# Antibody contacts with an Lrp/AsnC family regulator

The target was an Lrp/AsnC family transcriptional regulator from the TACK group of archaea, possibly a single domain of it. Its site was a highly charged surface spanning two helical stretches, adjoining loops and part of a strand.

Target sequence: MVEAFIFIVAEPNKIDKVGTEVRKIENVKEAYAVTGEFDIVIKVEAKDFSELSKVVKDKLLNIAGVVKTTTSVVIERY

Starting antibody Fv: VH: QVQLKQSDAELVKPGASVKISCKASGYDKTFRFMHWVKQKPEQGLDWIGYIAESYKELKYNEKFKDKVTLTADKSSSTASMHLNSLTSEDSAVYFCKREGLNLAYWGQGTTLTVSS VL: DILMTQSHKFMSTSVGDRVSITCKASQDADGDLAWYQQKPGRSPKVLIYSDTKRYTGVPDRFTGSGSGTDFTLTISNVQSEDLTDYFCQQDEYLKLTFGVGTKLELK

Backbone model:
Amino acid sequence: MVEAFIFIVAEPNKIDKVGTEVRKIENVKEAYAVTGEFDIVIKVEAKDFSELSKVVKDKLLNIAGVVKTTTSVVIERY
Amino acid sequence: QVQLKQSDAELVKPGASVKISCKASGYDKTFRFMHWVKQKPEQGLDWIGYIAESYKELKYNEKFKDKVTLTADKSSSTASMHLNSLTSEDSAVYFCKREGLNLAYWGQGTTLTVSS
Amino acid sequence: DILMTQSHKFMSTSVGDRVSITCKASQDADGDLAWYQQKPGRSPKVLIYSDTKRYTGVPDRFTGSGSGTDFTLTISNVQSEDLTDYFCQQDEYLKLTFGVGTKLELK
Repeated sequence: MVEAFIFIVAEPNKIDKVGTEVRKIENVKEAYAVTGEFDIVIKVEAKDFSELSKVVKDKLLNIAGVVKTTTSVVIERY
Repeated sequence: QVQLKQSDAELVKPGASVKISCKASGYDKTFRFMHWVKQKPEQGLDWIGYIAESYKELKYNEKFKDKVTLTADKSSSTASMHLNSLTSEDSAVYFCKREGLNLAYWGQGTTLTVSS
Repeated sequence: DILMTQSHKFMSTSVGDRVSITCKASQDADGDLAWYQQKPGRSPKVLIYSDTKRYTGVPDRFTGSGSGTDFTLTISNVQSEDLTDYFCQQDEYLKLTFGVGTKLELK
């Protein structure tokens, strides 16, 4: 099981649409609109890195209005 | 590859209640957004609402909020729609529809007939 | 609420022809229109999603076009199995609205 936080920059007029679309992805456990450099932060779970890579490449980056994603893989829980 | 199997057709009397179920099987069994849709003969489709068990979220079309209750049971991968106080206007085919990114899966439909 | 209008309830065509079915939204919705085919007694089958994208396994004779409020499903080289019902669906933040459908029948 791989956990990651994915930080998303969206087109300004598409933030709510992107937020609604990411919640349709099976791997997404939590989704938030945030302030600052990024517009949306999601928590995802995948069985392995290959599945995580497909979530980013085949799903997230194909959502209209997604400009950029940055993935932070969890290496430790405190 | 998700398959949705709905419960069998129902013939019921006015004033009764009915439960229509929709069981998910296949690769992805989780309920992201399970929609329910009403189709009367020779008429268009009416959206009833959705349940998203993963988000503990329910949304009803205002038209149906006093008629319908949506539930889901994650352990059995089954979503259910409860209709109360049935009248002849409730006679229709009811579909469950699983919403996914860039695709949707439909159940086979459940025919409800409300007749004296 | 978005109303979806299909201007023709019935359209006549011949095998091999090109036909276009239209759907008009009462207001712009952010590119979430889908087209469905439905045969009698069957559940709907998705043809087009996200306005113009063909679903996997759908023949390339089915084409979605349009944006904003005006959308078209075009069927090139109509086959006999295509003579059935077609409707559009708009998704406004998980609120679904359906067109009433267009029955495509033999001329």

All structures and binding effects described here were computed, and none was measured. Numbering runs sequentially along each chain, without an antibody scheme. Binder residues are marked heavy or light, and unmarked residues belong to the target. Each round edited the best design so far, called the parent sequence, and was compared with it.

## The contacts around K24

At the start, heavy E99 and light D91 formed salt bridges with K24, while heavy E57 paired with R23.

Round 1 combined heavy R to E at position 32, F to W at 33 and L to Y at 101 with light G to Q at 31. It ranked far worse and was dropped. Heavy R32 had hydrogen-bonded to the backbone of I25, E26 and V28, which a carboxylate could hardly replicate. However, the variant could not be placed reliably, and no single edit could be blamed.

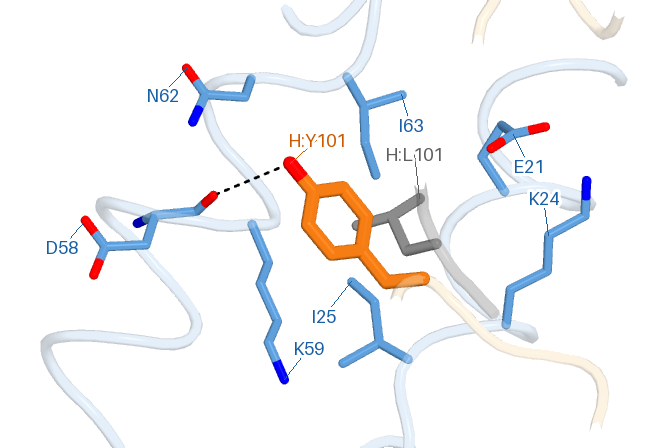
Heavy L to Y at position 101 near K24, I25, K59 and I63, with the old side chain gray, the new one orange and target residues blue. Here and below, any dashes link polar atoms that lie close in one sampled model; a bond that most other predictions lack is treated as absent in the text.

In round 2, light D to N at position 32 made computed binding go down, and the parent sequence stayed. The aspartate had formed a salt bridge with K17, despite lying near the like-charged E21. Losing that attraction may have mattered, although the new binding geometry was uncertain.

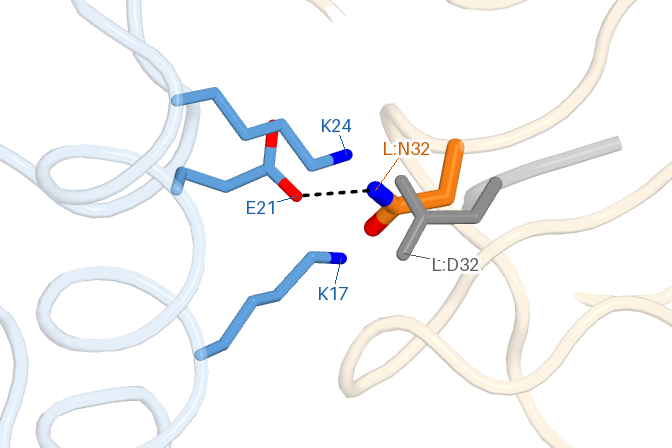
Light D to N at position 32 with K17, E21 and K24.

Round 3 changed heavy F to Q at position 33, with a strongly negative predicted effect, and was discarded. The ring had rested against R23 and K24, and the variant had no dependable placement. A flexible amide probably replaced that broad nonpolar surface poorly.

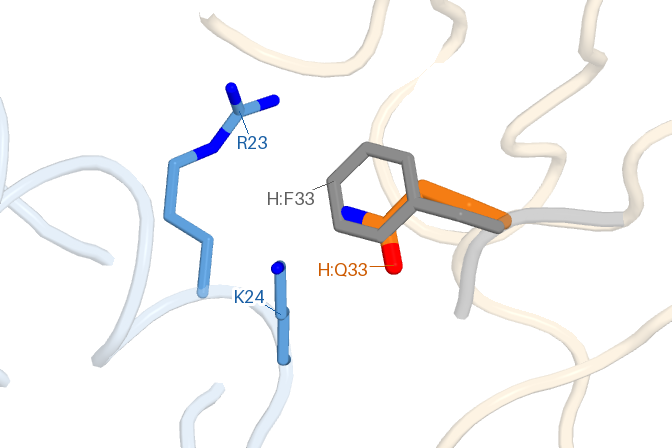
Heavy F to Q at position 33 beside R23 and K24, overlaid on the earlier design's pose.

Round 4 made heavy L to Y at position 101 alone. The modelled interface improved, giving a new parent sequence. Tyrosine gave up leucine's contact with E21 but kept those with K24, I25, K59 and I63. It added a backbone-to-backbone hydrogen bond with K24 and another bond to the backbone of K59, suggesting that a ring with a polar tip suited this patch.

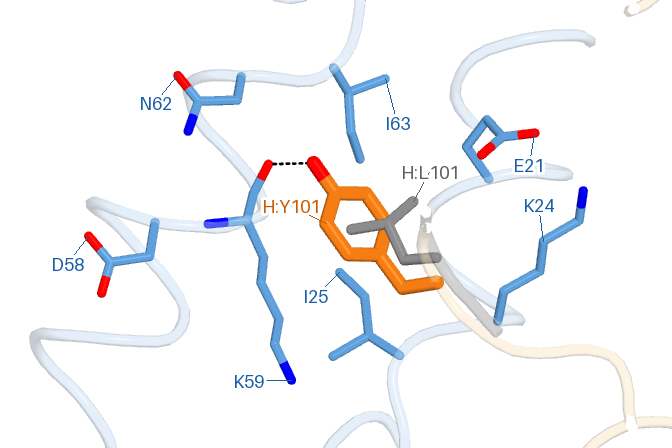
Heavy L to Y at position 101 among E21, K24, I25, K59 and I63.

Round 5 brought together heavy F to I at position 33 and G to L at 100, and light Y to D at 93 and L to D at 94. Computed binding fell sharply, so none was kept. Light Y93 had lain against D16 and K17, and light L94 against T20. Lost packing, including that of heavy F33, and extra acid near D16 were plausible causes, but no reliable complex emerged.

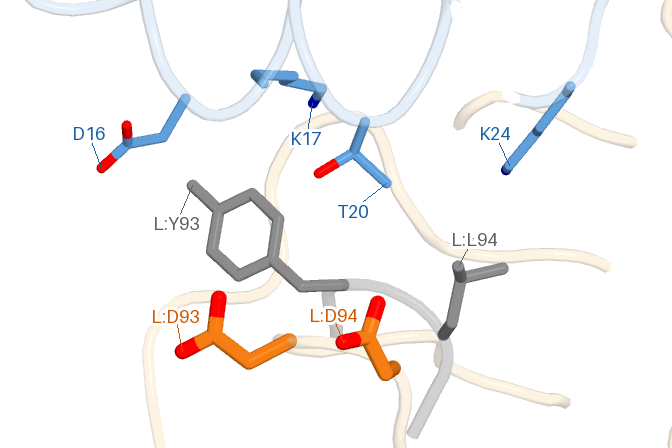
Light Y to D at position 93 and L to D at 94 near D16, K17, T20 and K24, overlaid on the earlier design's pose.

## The R23 to V28 stretch and the helix face

Heavy D to G at position 28 and Y to F at 55, in round 6, left the ranking about level and were not adopted. Glycine removed a charge near the similarly charged E26. Phenylalanine still touched R23 but lost tyrosine's hydrogen bond to its backbone. Either both changes mattered little or they offset each other.

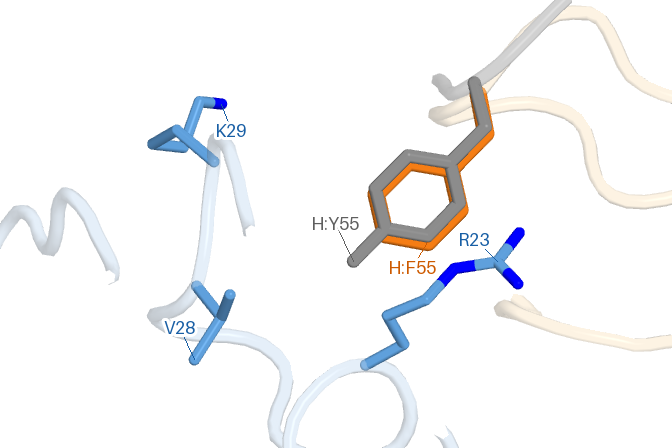
Heavy Y to F at position 55 with R23, V28 and K29.

Round 7 joined heavy R to K at position 32 and Y to F at 55 with light D to N at 32 and E to S at 92. The set ranked better and was carried forward. Heavy K32 donated hydrogen bonds to the backbone of R23, I25 and V28, much as arginine had to R23, E26 and V28. Heavy F55 stayed against R23, light S92 grazed K17, and light D28 gained a salt bridge with K17.

In this parent sequence, light D32 had sat near E21 without its original salt bridge, whereas asparagine hydrogen-bonded to both K17 and E21. That context might explain the contrast with round 2, although the accompanying edits could also have been responsible.

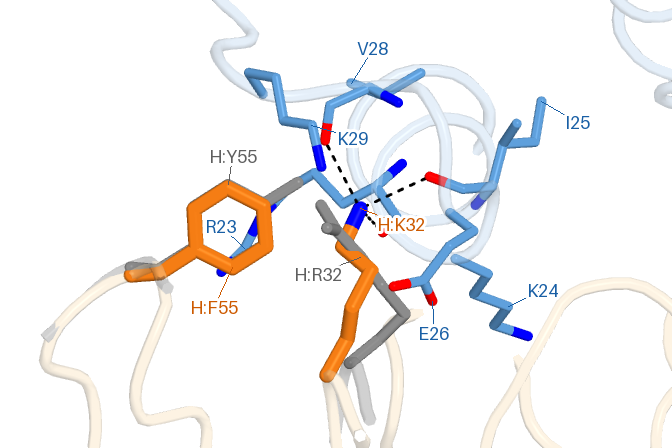
Heavy R to K at position 32 and Y to F at 55 beside R23, I25, E26 and V28.

Round 8 introduced heavy E to N at position 57 and Y to P at 101, plus light D to Q at 30 and L to G at 94. The modelled interface deteriorated severely, and the set was abandoned. Although the resulting geometry was unclear, the edits removed the acid paired with R23, the tyrosine reaching K59 and the leucine covering T20 and K24. Proline also lacks a backbone hydrogen-bond donor.

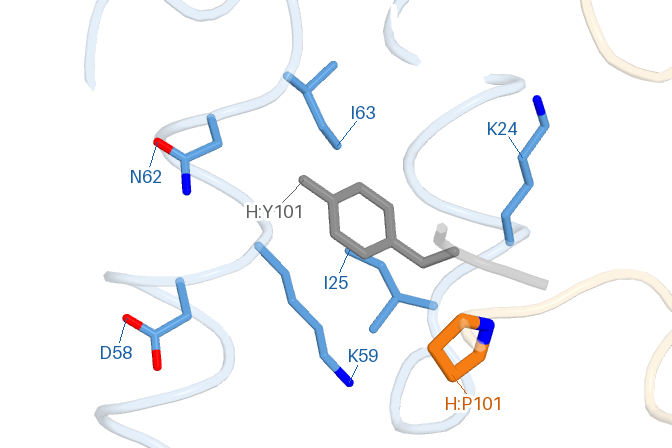
Heavy Y to P at position 101 near K24, I25, K59 and I63, overlaid on the earlier design's pose.

In round 9, heavy G to A at position 100 and A to D at 104 accompanied light Y to K at 93 and L to H at 94. Computed binding went up, and all four entered the parent sequence. Light K93 formed a salt bridge with D16 and a backbone hydrogen bond to T20. Light H94 preserved leucine's packing on T20 and K24 while adding a hydrogen bond to R23, though light D28 lost its bridge to K17. The heavy edits made little or no contact, so the light pair seemed the likelier contributors.

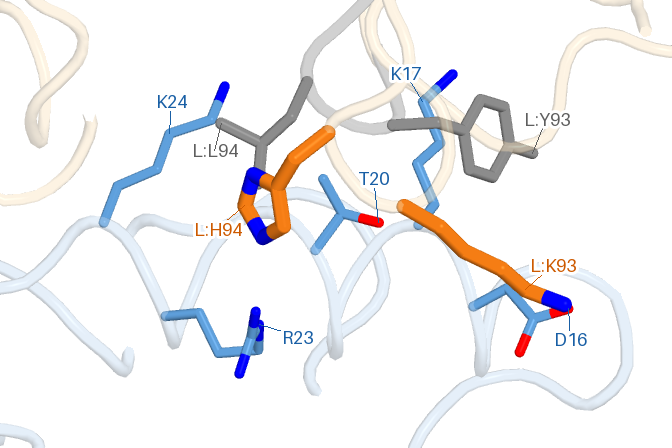
Light Y to K at position 93 and L to H at 94 with D16, T20, R23 and K24.

## The rim of the interface

Round 10 comprised heavy K to G at position 56, L to I at 58 and L to S at 103, with light L to V at 33. The predicted effect was positive, and the set was retained. None of these positions consistently touched the target before or after. Light K53 gained a hydrogen bond to the backbone of N62 and light K93 lost packing on D16, so any benefit was presumably indirect.

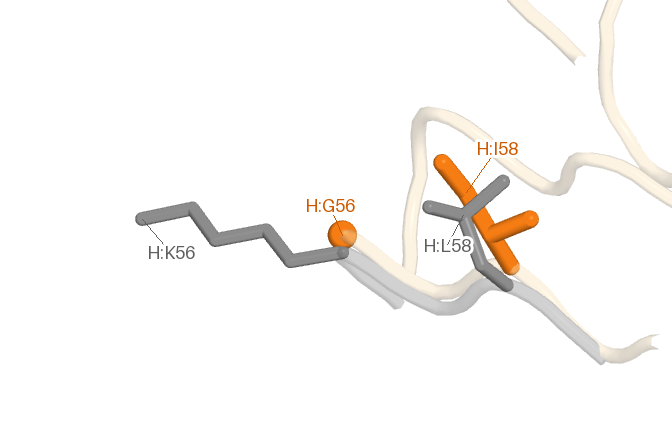
Heavy K to G at position 56 and L to I at 58, with no target residue near enough to draw.

Light A to F at position 29 and K to R at 95, the edits of round 11, were expected to help and became part of the parent sequence. Light A29 had only brushed K17, and neither new residue made a stable contact. Heavy F33 regained packing on K24 and light D30 reached K14, but the contacts did not clearly explain the gain.

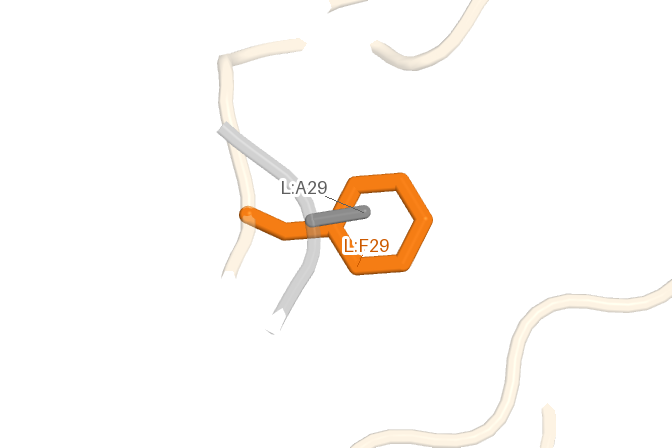
Light A to F at position 29, with no target residue in drawing range.

Round 12 tested light K to R at position 53. Computed binding was essentially unchanged, and lysine stayed. Arginine only skimmed N62, losing the hydrogen bond to its backbone, while a salt bridge between light K93 and D16 reappeared and perhaps compensated.

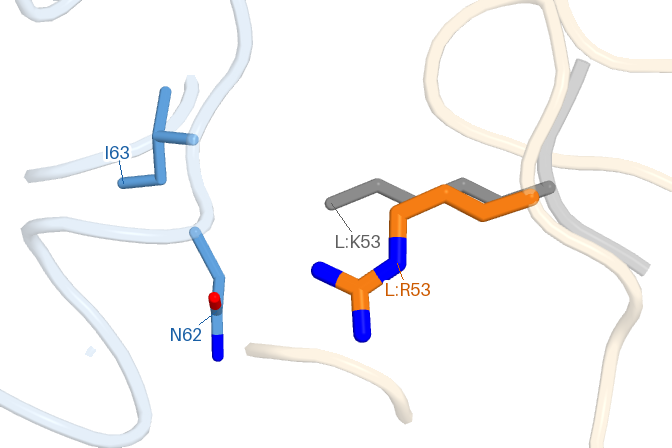
Light K to R at position 53 beside N62 and I63.

## The pockets beside R23 and I25

Heavy Y to D at position 50 ranked worse in round 13 and was set aside. Tyrosine had made only a glancing contact with R23, and aspartate formed no salt bridge in its place. Heavy K59 now lay near the like-charged R23. The ring may have supported neighbouring binder residues.

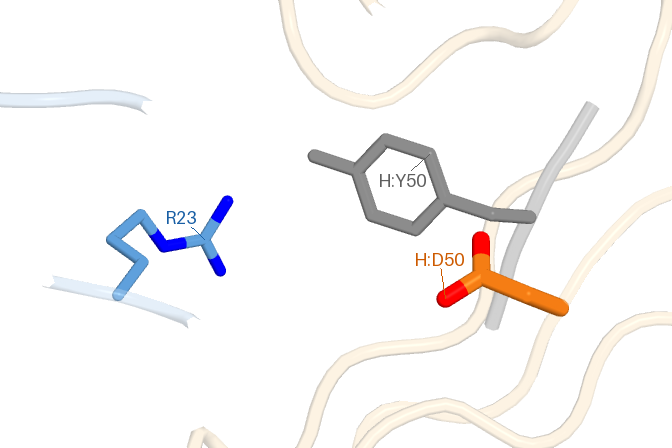
Heavy Y to D at position 50 near R23.

Round 14 made four heavy edits: T to I at position 30, F to D at 33, F to R at 55 and Y to N at 101. They were expected to hurt greatly and were rejected. Heavy I30 stayed clear of the target. Heavy D33 gained a salt bridge with R23, but heavy R55 put a positive charge beside that same residue, and heavy N101 retained only packing on K24. Even with another bridge, from heavy R98 to E26, the new charge pairs apparently could not offset the repulsion and the loss of three rings.

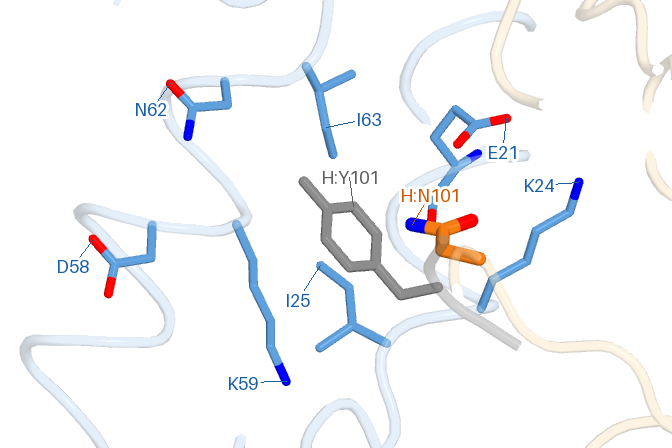
Heavy Y to N at position 101 with K24, I25, K59 and I63.

Round 15 paired heavy F to M at position 33 with heavy Y to I at 101. The design ranked much worse, leaving the parent sequence in place. Methionine touched R23 but no longer K24. Isoleucine kept tyrosine's packing and the backbone bond with K24, yet lost the hydrogen bond to K59. Nonpolar bulk alone seemed insufficient, though the two effects could not be separated.

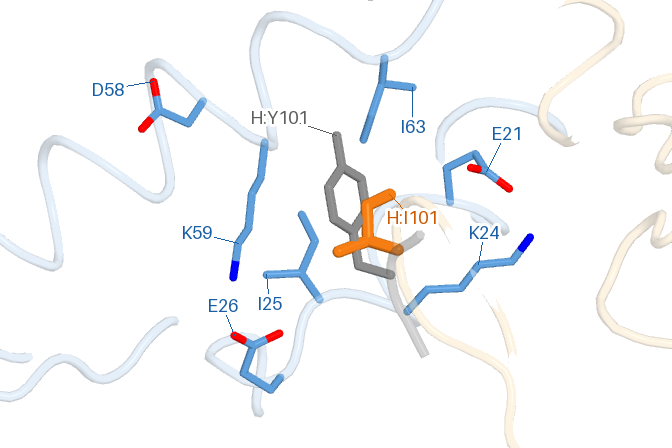
Heavy Y to I at position 101 among E21, K24, I25, K59 and I63.

## The interface as a whole

The best design came from round 11 and accumulated the edits of rounds 4, 7, 9, 10 and 11. It ranked far better than the start, with a confidently predicted interface.

Final sequence: VH: QVQLKQSDAELVKPGASVKISCKASGYDKTFKFMHWVKQKPEQGLDWIGYIAESFGEIKYNEKFKDKVTLTADKSSSTASMHLNSLTSEDSAVYFCKREAYNSDYWGQGTTLTVSS VL: DILMTQSHKFMSTSVGDRVSITCKASQDFDGNVAWYQQKPGRSPKVLIYSDTKRYTGVPDRFTGSGSGTDFTLTISNVQSEDLTDYFCQQDSKHRLTFGVGTKLELK

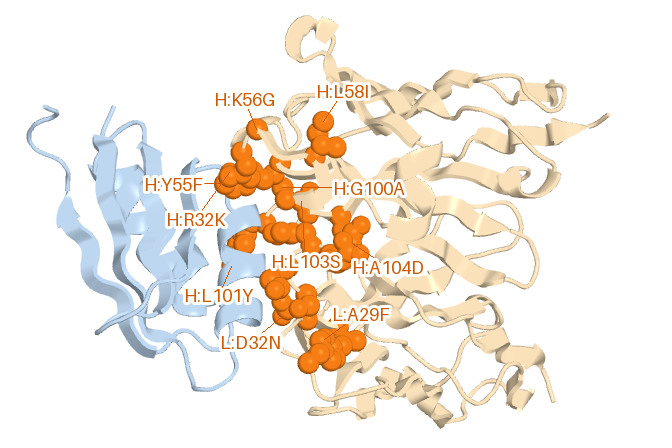
The whole final complex, with the target pale blue, the binder pale orange and side chains that differ from the start as orange spheres.

The predictions favored aromatic packing around R23 and K24. The clearest evidence supported phenylalanine at heavy 33 and tyrosine at heavy 101, which reached across I25, K59 and I63. Acids at heavy 57, heavy 99 and light 91 paired with R23 and K24, while a basic donor at heavy 32 engaged the backbone from I25 to V28. Within combined edits, the predictions also favored phenylalanine at heavy 55, asparagine at light 32 between K17 and E21, lysine at light 93 near D16 and histidine at light 94 against T20 and R23.

They disfavored glutamine at heavy 33 and aspartate at heavy 50, as well as asparagine at light 32 in the starting context. Every combination that replaced heavy F33 or heavy Y101 also ranked far worse, including those placing acids at light 93 and 94 or arginine at heavy 55. Overall, the modelled site preferred charges matched to individual target residues, with the central rings preserved.